User: What is the target, and where does the binder sit on it?
Target sequence: MAEAAGVVNRDGRTHDSEFRDAISTSPAEVQELAIAVRALVYDVYPDTVEVVWPKQRSIGWGVGPKKFTEQFAYLMTFKKHATLGFYNGGELPDPAGLLPEAGGTQVSGTLSMRSLKVTRHEDLDRPELRELIDAAVRHQTTLVNE
Starting binder sequence: SEEEEIKEALYKEVYRAVTRAKKEHGGKVTKDEKEEITYEVQLKVENLLNKYSKRIKRLFGKKGAKEFVKRQKKEQFEYILELLSQ

Predicted complex (target, then binder):
Amino acid sequence: MAEAAGVVNRDGRTHDSEFRDAISTSPAEVQELAIAVRALVYDVYPDTVEVVWPKQRSIGWGVGPKKFTEQFAYLMTFKKHATLGFYNGGELPDPAGLLPEAGGTQVSGTLSMRSLKVTRHEDLDRPELRELIDAAVRHQTTLVNE
Amino acid sequence: SEEEEIKEALYKEVYRAVTRAKKEHGGKVTKDEKEEITYEVQLKVENLLNKYSKRIKRLFGKKGAKEFVKRQKKEQFEYILELLSQ
Repeated sequence: MAEAAGVVNRDGRTHDSEFRDAISTSPAEVQELAIAVRALVYDVYPDTVEVVWPKQRSIGWGVGPKKFTEQFAYLMTFKKHATLGFYNGGELPDPAGLLPEAGGTQVSGTLSMRSLKVTRHEDLDRPELRELIDAAVRHQTTLVNE
Repeated sequence: SEEEEIKEALYKEVYRAVTRAKKEHGGKVTKDEKEEITYEVQLKVENLLNKYSKRIKRLFGKKGAKEFVKRQKKEQFEYILELLSQ
């Protein structure tokens, strides 16, 4: 049900009002972190398609709008952090170990969702995070073309 | 039955995901942590239901599939809450 109410934004580099509404109930410091994450995603992949679910206070980013087949990442905000999630995180190269193991098995990619907590702007300055986002985009592009 | 297999897979995934998340927080979770765990586990449930979508449509038809998915999301949400209350 909630997916049908998502707002698709194909011009996210110049339009962010739905994104801002979705994070607006979180503390200002967390909102700034979420804005910085979004900027990093668009810097890595300018053609990112954004879907916003305001009632769920969640955002999806993809090579297209479809949640489980085209999106490579999602974002939520909480009182002390933003969570940056990767739908196929367990299948991504992660040599710096940015994605803690979440108990998914290597036998099934369908249970390979991983996430990381962003608590400080320093977390976003790591080149390994940009590399991880880039890997997620390439991985998702490959899956879409299969 | 295929229906029972789908339900069992959902319950097992929820149990595993919530139990692991609680352990990662030291076994005791705050209200904010419960909210985060609930959202992420609900997302895993949605992913599994999506993976089973063709089977669910075959079992129940288009309209019946929507009802099954809605019911499963509700049942699994209640199970998440039950596990988090322990």

Model: The target is a YdhG-like domain-containing protein from the Terrabacteria group. Its site combines strand residues Y74, M76 and T83 with loops carrying R57, K67, F68, F78, K79, H81 and the stretch from E101 to M113. The binder, an 86-residue minibinder, lays helix 2 across this surface, while helix 1 meets that long stretch. All structures and outcomes here come from computational prediction, and real binding may differ.

User: What does the first trial, Y39→L in binder helix 2, do?

Model: Predicted affinity rises sharply. The tyrosine hydrogen-bonds to target S58 and rests against S58, Y74 and M76. Leucine keeps only M76, and binder E36 loses its hydrogen bond to target T83. Lost contacts do not explain a gain, though a smaller nonpolar side chain may let the helix settle more comfortably. This variant becomes the working design.

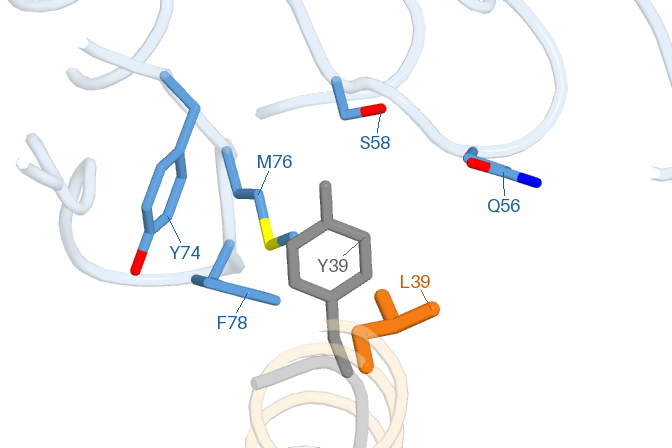
Y39→L beside target S58, Y74 and M76, with the old side chain gray, the new one orange and target residues blue. Throughout, dashed lines are the polar contacts of just the one model drawn; only those that persist from model to model count as bonds in the text.

User: What about E36→W + E46→V + N47→F + L48→V, all in helix 2?

Model: The predicted loss is large, so the working design stands. The variant cannot be placed reliably, leaving no new contacts to read. It removes binder E36's hydrogen bond to target H81 and binder E46's salt bridge to target K67, and alters the residues facing target F68, T110 and L111. No single substitution can be blamed.

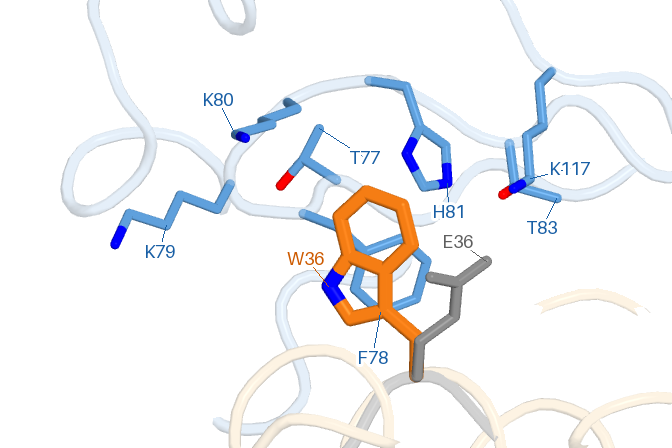
E36→W overlaid on the working design's pose, near target F78, H81 and T83.

User: And D32→E + E35→V + E36→M + E40→Q?

Model: This set is predicted to weaken binding greatly and is dropped. In the working design, these acidic helix 2 residues pair with target K79, R57, H81 and T83, respectively. The variant has no dependable bound arrangement. Stripping most of the negative charge from this stretch plausibly suits its basic neighbors poorly.

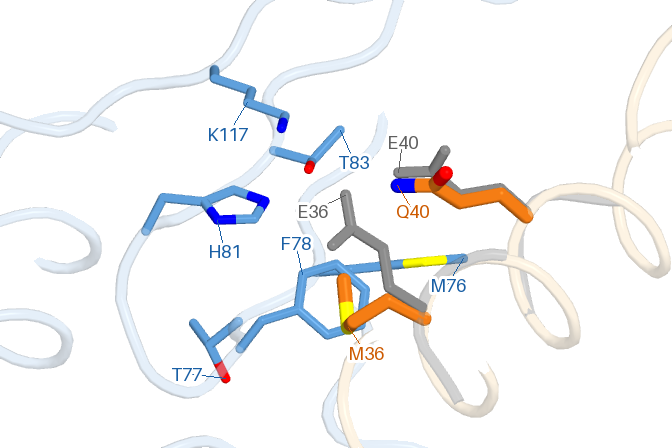
E40→Q and E36→M overlaid on the working design's pose, near target F78, H81 and T83.

User: How does E46→A fare alone?

Model: Predicted affinity falls, so glutamate stays. Alanine still touches target F68 but cannot form the salt bridge to target K67. That suggests the charge pair is useful in its own right.

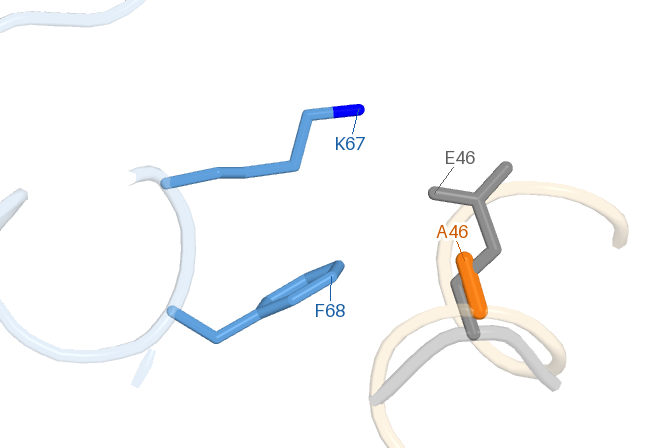
E46→A beside target K67 and F68.

User: What happens with E35→N + L43→K?

Model: It is predicted to be severely damaging and is not kept. Binder E35 normally pairs with target R57, while binder L43 nestles among target K67, F68, Y74, Y87 and M113. The variant's placement is too uncertain to interpret. Burying a positive charge in that largely nonpolar pocket is probably costly, but the lost salt bridge could also contribute.

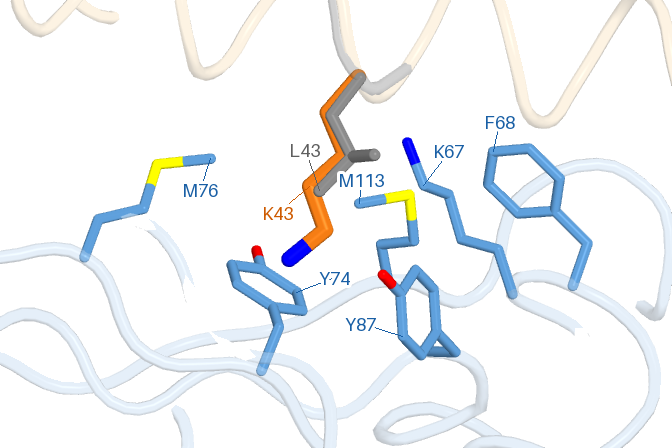
L43→K overlaid on the working design's pose, among target K67, F68, Y74, Y87 and M113.

User: What does E13→L + R16→E do in helix 1?

Model: The pair brings a predicted gain and joins the working design. Glutamate at binder position 13 touches target L111; leucine reaches both V107 and L111, a natural match for those nonpolar side chains. At position 16, arginine simply leans on target Q106, whereas glutamate hydrogen-bonds to T105 and to the side chain and backbone of S108. Either substitution, or both, may be responsible.

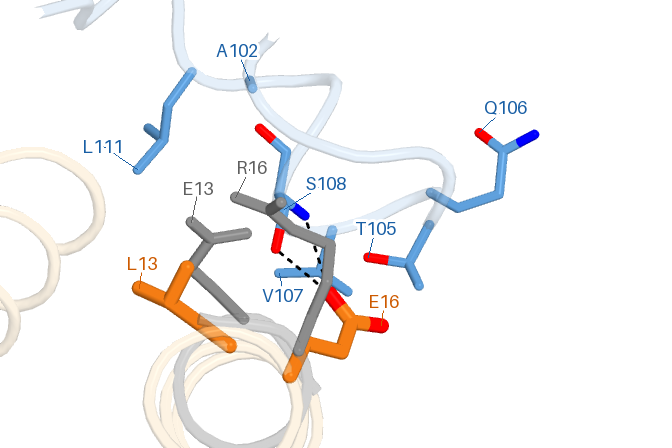
R16→E and E13→L beside target T105, Q106, V107, S108 and L111.

User: How about A17→S + D32→S + L39→N + E40→K?

Model: Predicted affinity drops steeply, and the set is discarded. No trustworthy complex emerges. Binder A17 has no stable contact to lose, but the other substitutions remove the acid near target K79, put a polar group by M76 and reverse the charge facing T83. Any of these could matter.

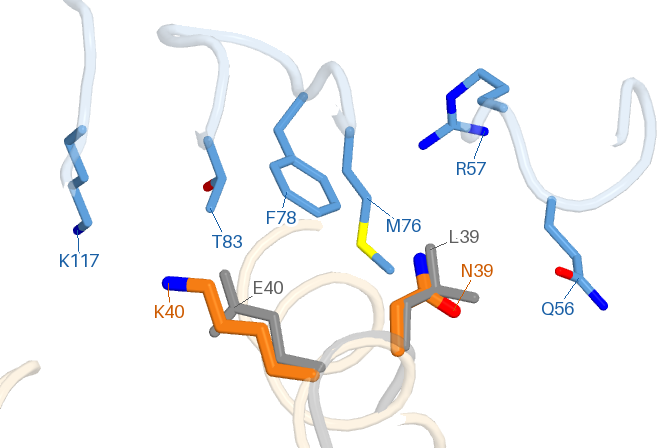
L39→N and E40→K overlaid on the working design's pose, near target M76, F78 and T83.

User: And K44→N, in helix 2?

Model: That is predicted to weaken binding, so lysine remains. Both side chains touch target L111 and M113, and asparagine adds a hydrogen bond to the T105 backbone. The contacts alone do not explain the loss; perhaps a short amide covers this nonpolar patch less well than lysine's long carbon chain.

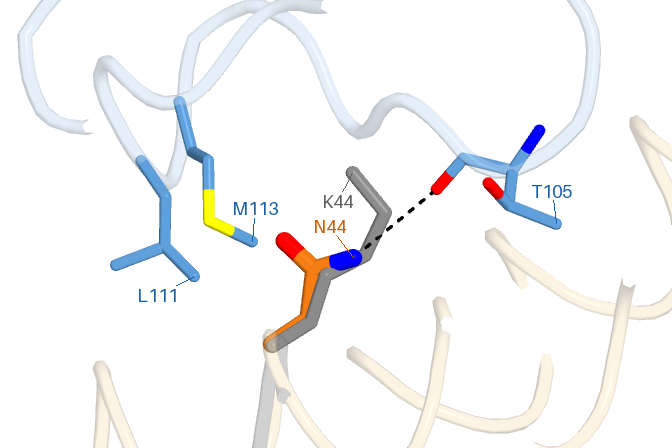
K44→N beside target T105, L111 and M113.

User: What comes of A17→R + K44→W + N47→A + N50→H?

Model: Predicted affinity rises, and all four enter the working design. In helix 1, arginine turns an idle position into one that hydrogen-bonds to target S108 and the A102 backbone. In helix 2, tryptophan keeps lysine's contacts with target L111 and M113 and extends to S108. Alanine at 47 retains target F68 and L111 but gives up M113, while histidine at 50 stays against F68. Binder L48 also gains target V107. Together they seem to grip the long loop more fully, though their separate shares are unknown.

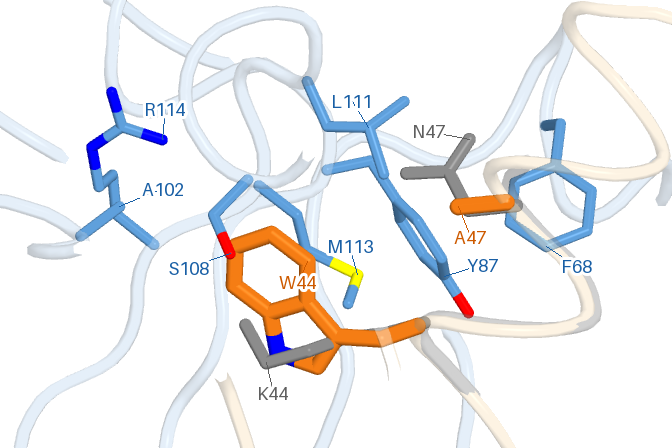
K44→W and N47→A near target F68, S108, L111 and M113.

User: What about E16→R + A21→G in helix 1?

Model: The result is a large predicted loss, and neither is kept. Binder E16 touches target Q106 and hydrogen-bonds to the S108 side chain and the V107 and S108 backbone. Arginine finds no lasting partner. The binder shifts, its K12 and L13 leave target V107, and new contacts with target M76 and T110 do not compensate. Arginine cannot accept hydrogen bonds as glutamate does, which may explain this, although glycine at the noncontacting position 21 could also loosen the helix.

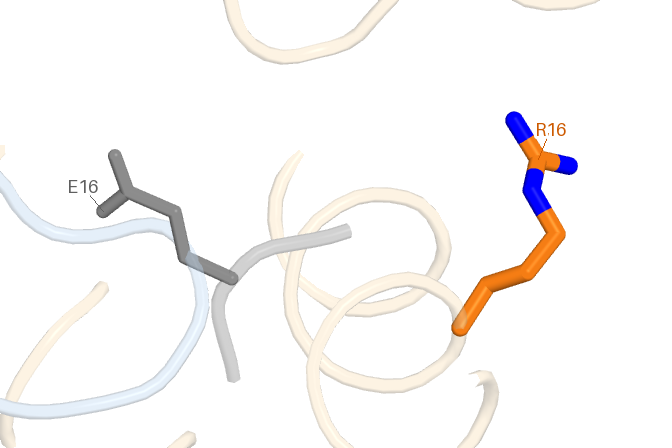
E16→R with the earlier binder overlaid on the variant's pose, and no target residue near enough to be drawn.

User: How does A9→W + L43→Y + L48→V + K51→Y fare?

Model: It is predicted to be damaging and is set aside. Tryptophan at binder position 9 gains contact with target Q106 and V107, and tyrosine at 51 keeps L111. However, tyrosine at 43 loses target F68, and valine at 48 only grazes V107 and L111. Binder K12 and L13 lose nonpolar contacts too, while helix 1's hydrogen bonds rearrange. The added bulk apparently does not make up for the looser fit elsewhere.

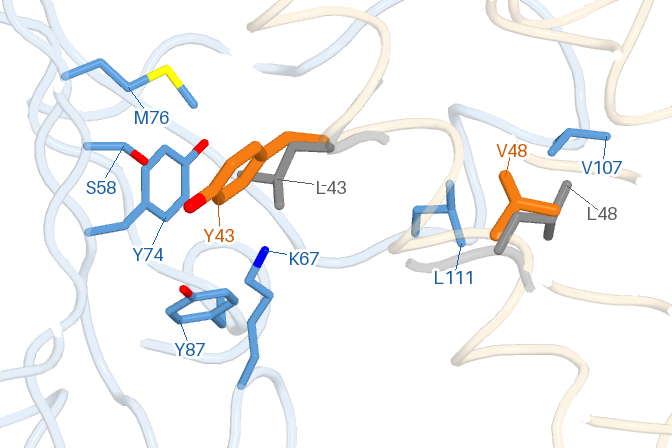
L43→Y and L48→V near target Y74, M76, Y87, V107 and L111.

User: And K12→E + L13→E + E16→R + A47→F?

Model: Predicted affinity falls a long way, leaving the working design unchanged. Binder positions 12 and 13 both lose target V107, and 13 trades L111 for T105. Arginine at 16 merely brushes target G104, with glutamate's hydrogen bonds gone. Binder R17 and R20 lose their bonds to target S108 and E101. Phenylalanine at 47 adds target M113, but the weakened hold of helix 1 probably outweighs it.

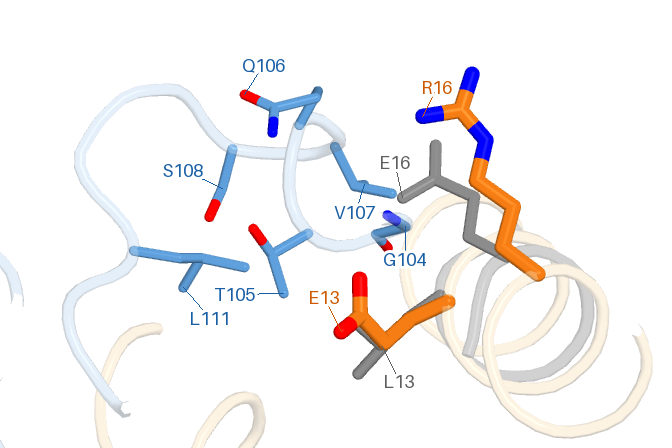
E16→R and L13→E near target G104, T105, V107, S108 and L111.

User: What does E36→H do by itself?

Model: It gives a predicted loss, so glutamate is retained. Histidine still touches target F78 and H81, but hydrogen-bonds to T83 instead of H81. Binder E40 gains a bond to target Y74, while binder R17 loses its bond to S108, L43 loses M76 and L48 loses V107. The cost may come from the missing charge or from these more distant adjustments.

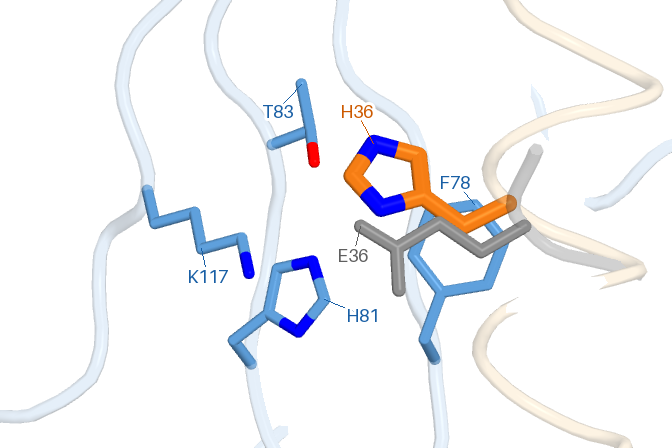
E36→H beside target F78, H81, T83 and K117.

User: What about A9→S + K51→R?

Model: The pair is predicted to be tolerated, with essentially no change, and is not adopted. Serine, like alanine, only skims target V107. Arginine keeps lysine's contact with target L111 and adds hydrogen bonds to the side chain and backbone of T110. Such bonds may bring little where water can serve equally well.

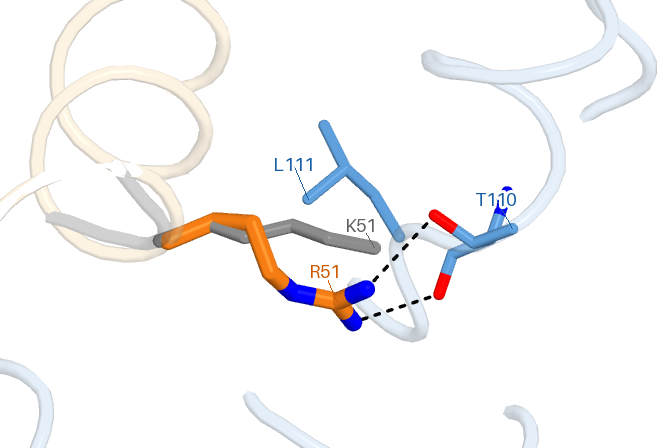
K51→R beside target T110 and L111.

User: And K51→Q?

Model: Predicted affinity holds about level, and lysine stays. Glutamine also touches target L111 and hydrogen-bonds to T110. This position therefore seems not to need a positive charge.

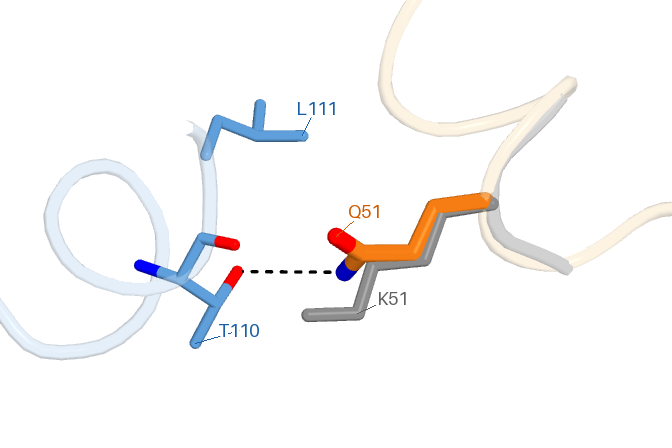
K51→Q beside target T110 and L111.

User: What happens with E16→Q + L43→M + E46→W + L48→F?

Model: The combination is predicted to weaken binding and is passed over. Glutamine at binder position 16 bonds to target T105 instead of V107 and S108. Methionine at 43 loses target F68. Tryptophan at 46 touches F68 and avoids a like-charge clash with target E3, but gives up the K67 salt bridge. Phenylalanine at 48 keeps V107 and loses L111. The missing bridge echoes E46→A, though it need not be the only cause.

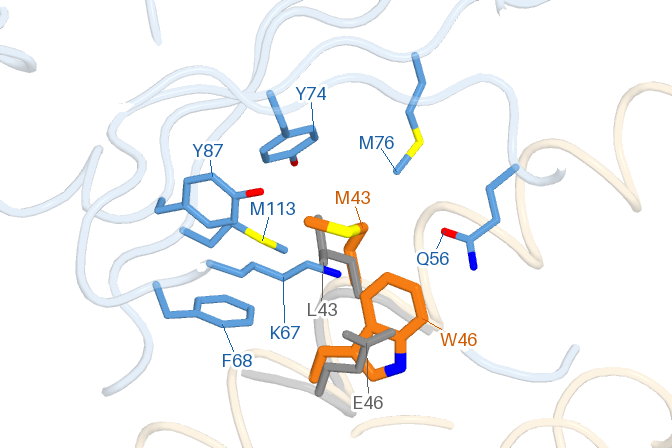
L43→M and E46→W near target K67, F68, Y74, Y87 and M113.

User: How does E16→V + R20→Y + E36→Y + L43→V turn out?

Model: Predicted affinity falls heavily, so none is carried forward. Valine at binder position 16 and tyrosine at 20 touch target V107 and A102, but their predecessors' hydrogen bonds to the loop disappear. Tyrosine at 36 swaps the bond to target H81 for one to K117. The shorter valine at 43 no longer reaches target F68 or Y87. A less anchored loop and an underfilled pocket are both plausible causes.

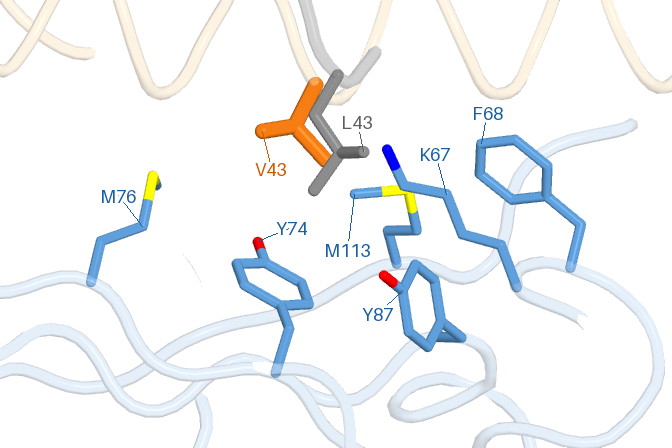
L43→V among target F68, Y74, M76, Y87 and M113.

User: Which design is best overall?

Model: The working design carrying E13→L + R16→E + A17→R + Y39→L + K44→W + N47→A + N50→H. Its predicted gain over the start is large, and its interface is modelled with confidence.
Final binder sequence: SEEEEIKEALYKLVYERVTRAKKEHGGKVTKDEKEEITLEVQLWVEALLHKYSKRIKRLFGKKGAKEFVKRQKKEQFEYILELLSQ

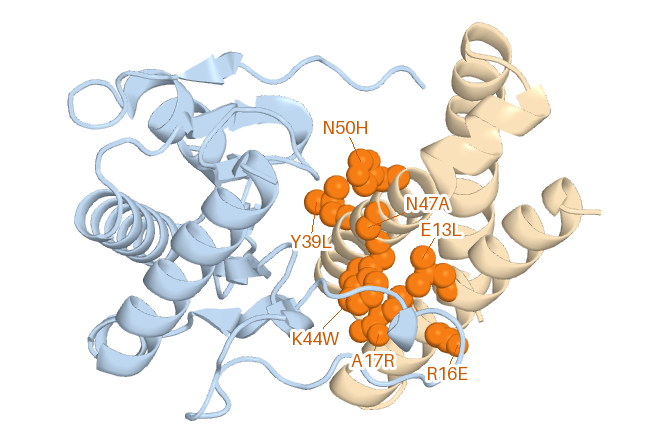
The final complex, with the target pale blue, the binder pale orange and side chains that differ from the start as orange spheres.

User: What does this target want from a binder?

Model: The predictions favor a nonpolar center on helix 2. Binder L43 fills the pocket of target F68, Y74, M76, Y87 and M113, while W44, A47 and L48 cover the area around L111. At 39, now beside target Q56, leucine is strongly favored over tyrosine.

They also favor acidic residues around that center: binder D32, E35, E36, E40 and E46 face target K79, R57, H81, T83 and K67, respectively. Single substitutions support E36 and E46 directly. On helix 1, the favored pattern is nonpolar L13 against target V107 and L111, with E16, R17 and R20 hydrogen-bonding to the loop between E101 and S108. Position 51 accepts lysine, arginine or glutamine.

The predictions argue against asparagine at 44 and against stripping away the acids. Replacing E16 or L43 also fares badly each time, though always alongside other substitutions. An extra hydrogen bond alone is no assurance of a predicted gain.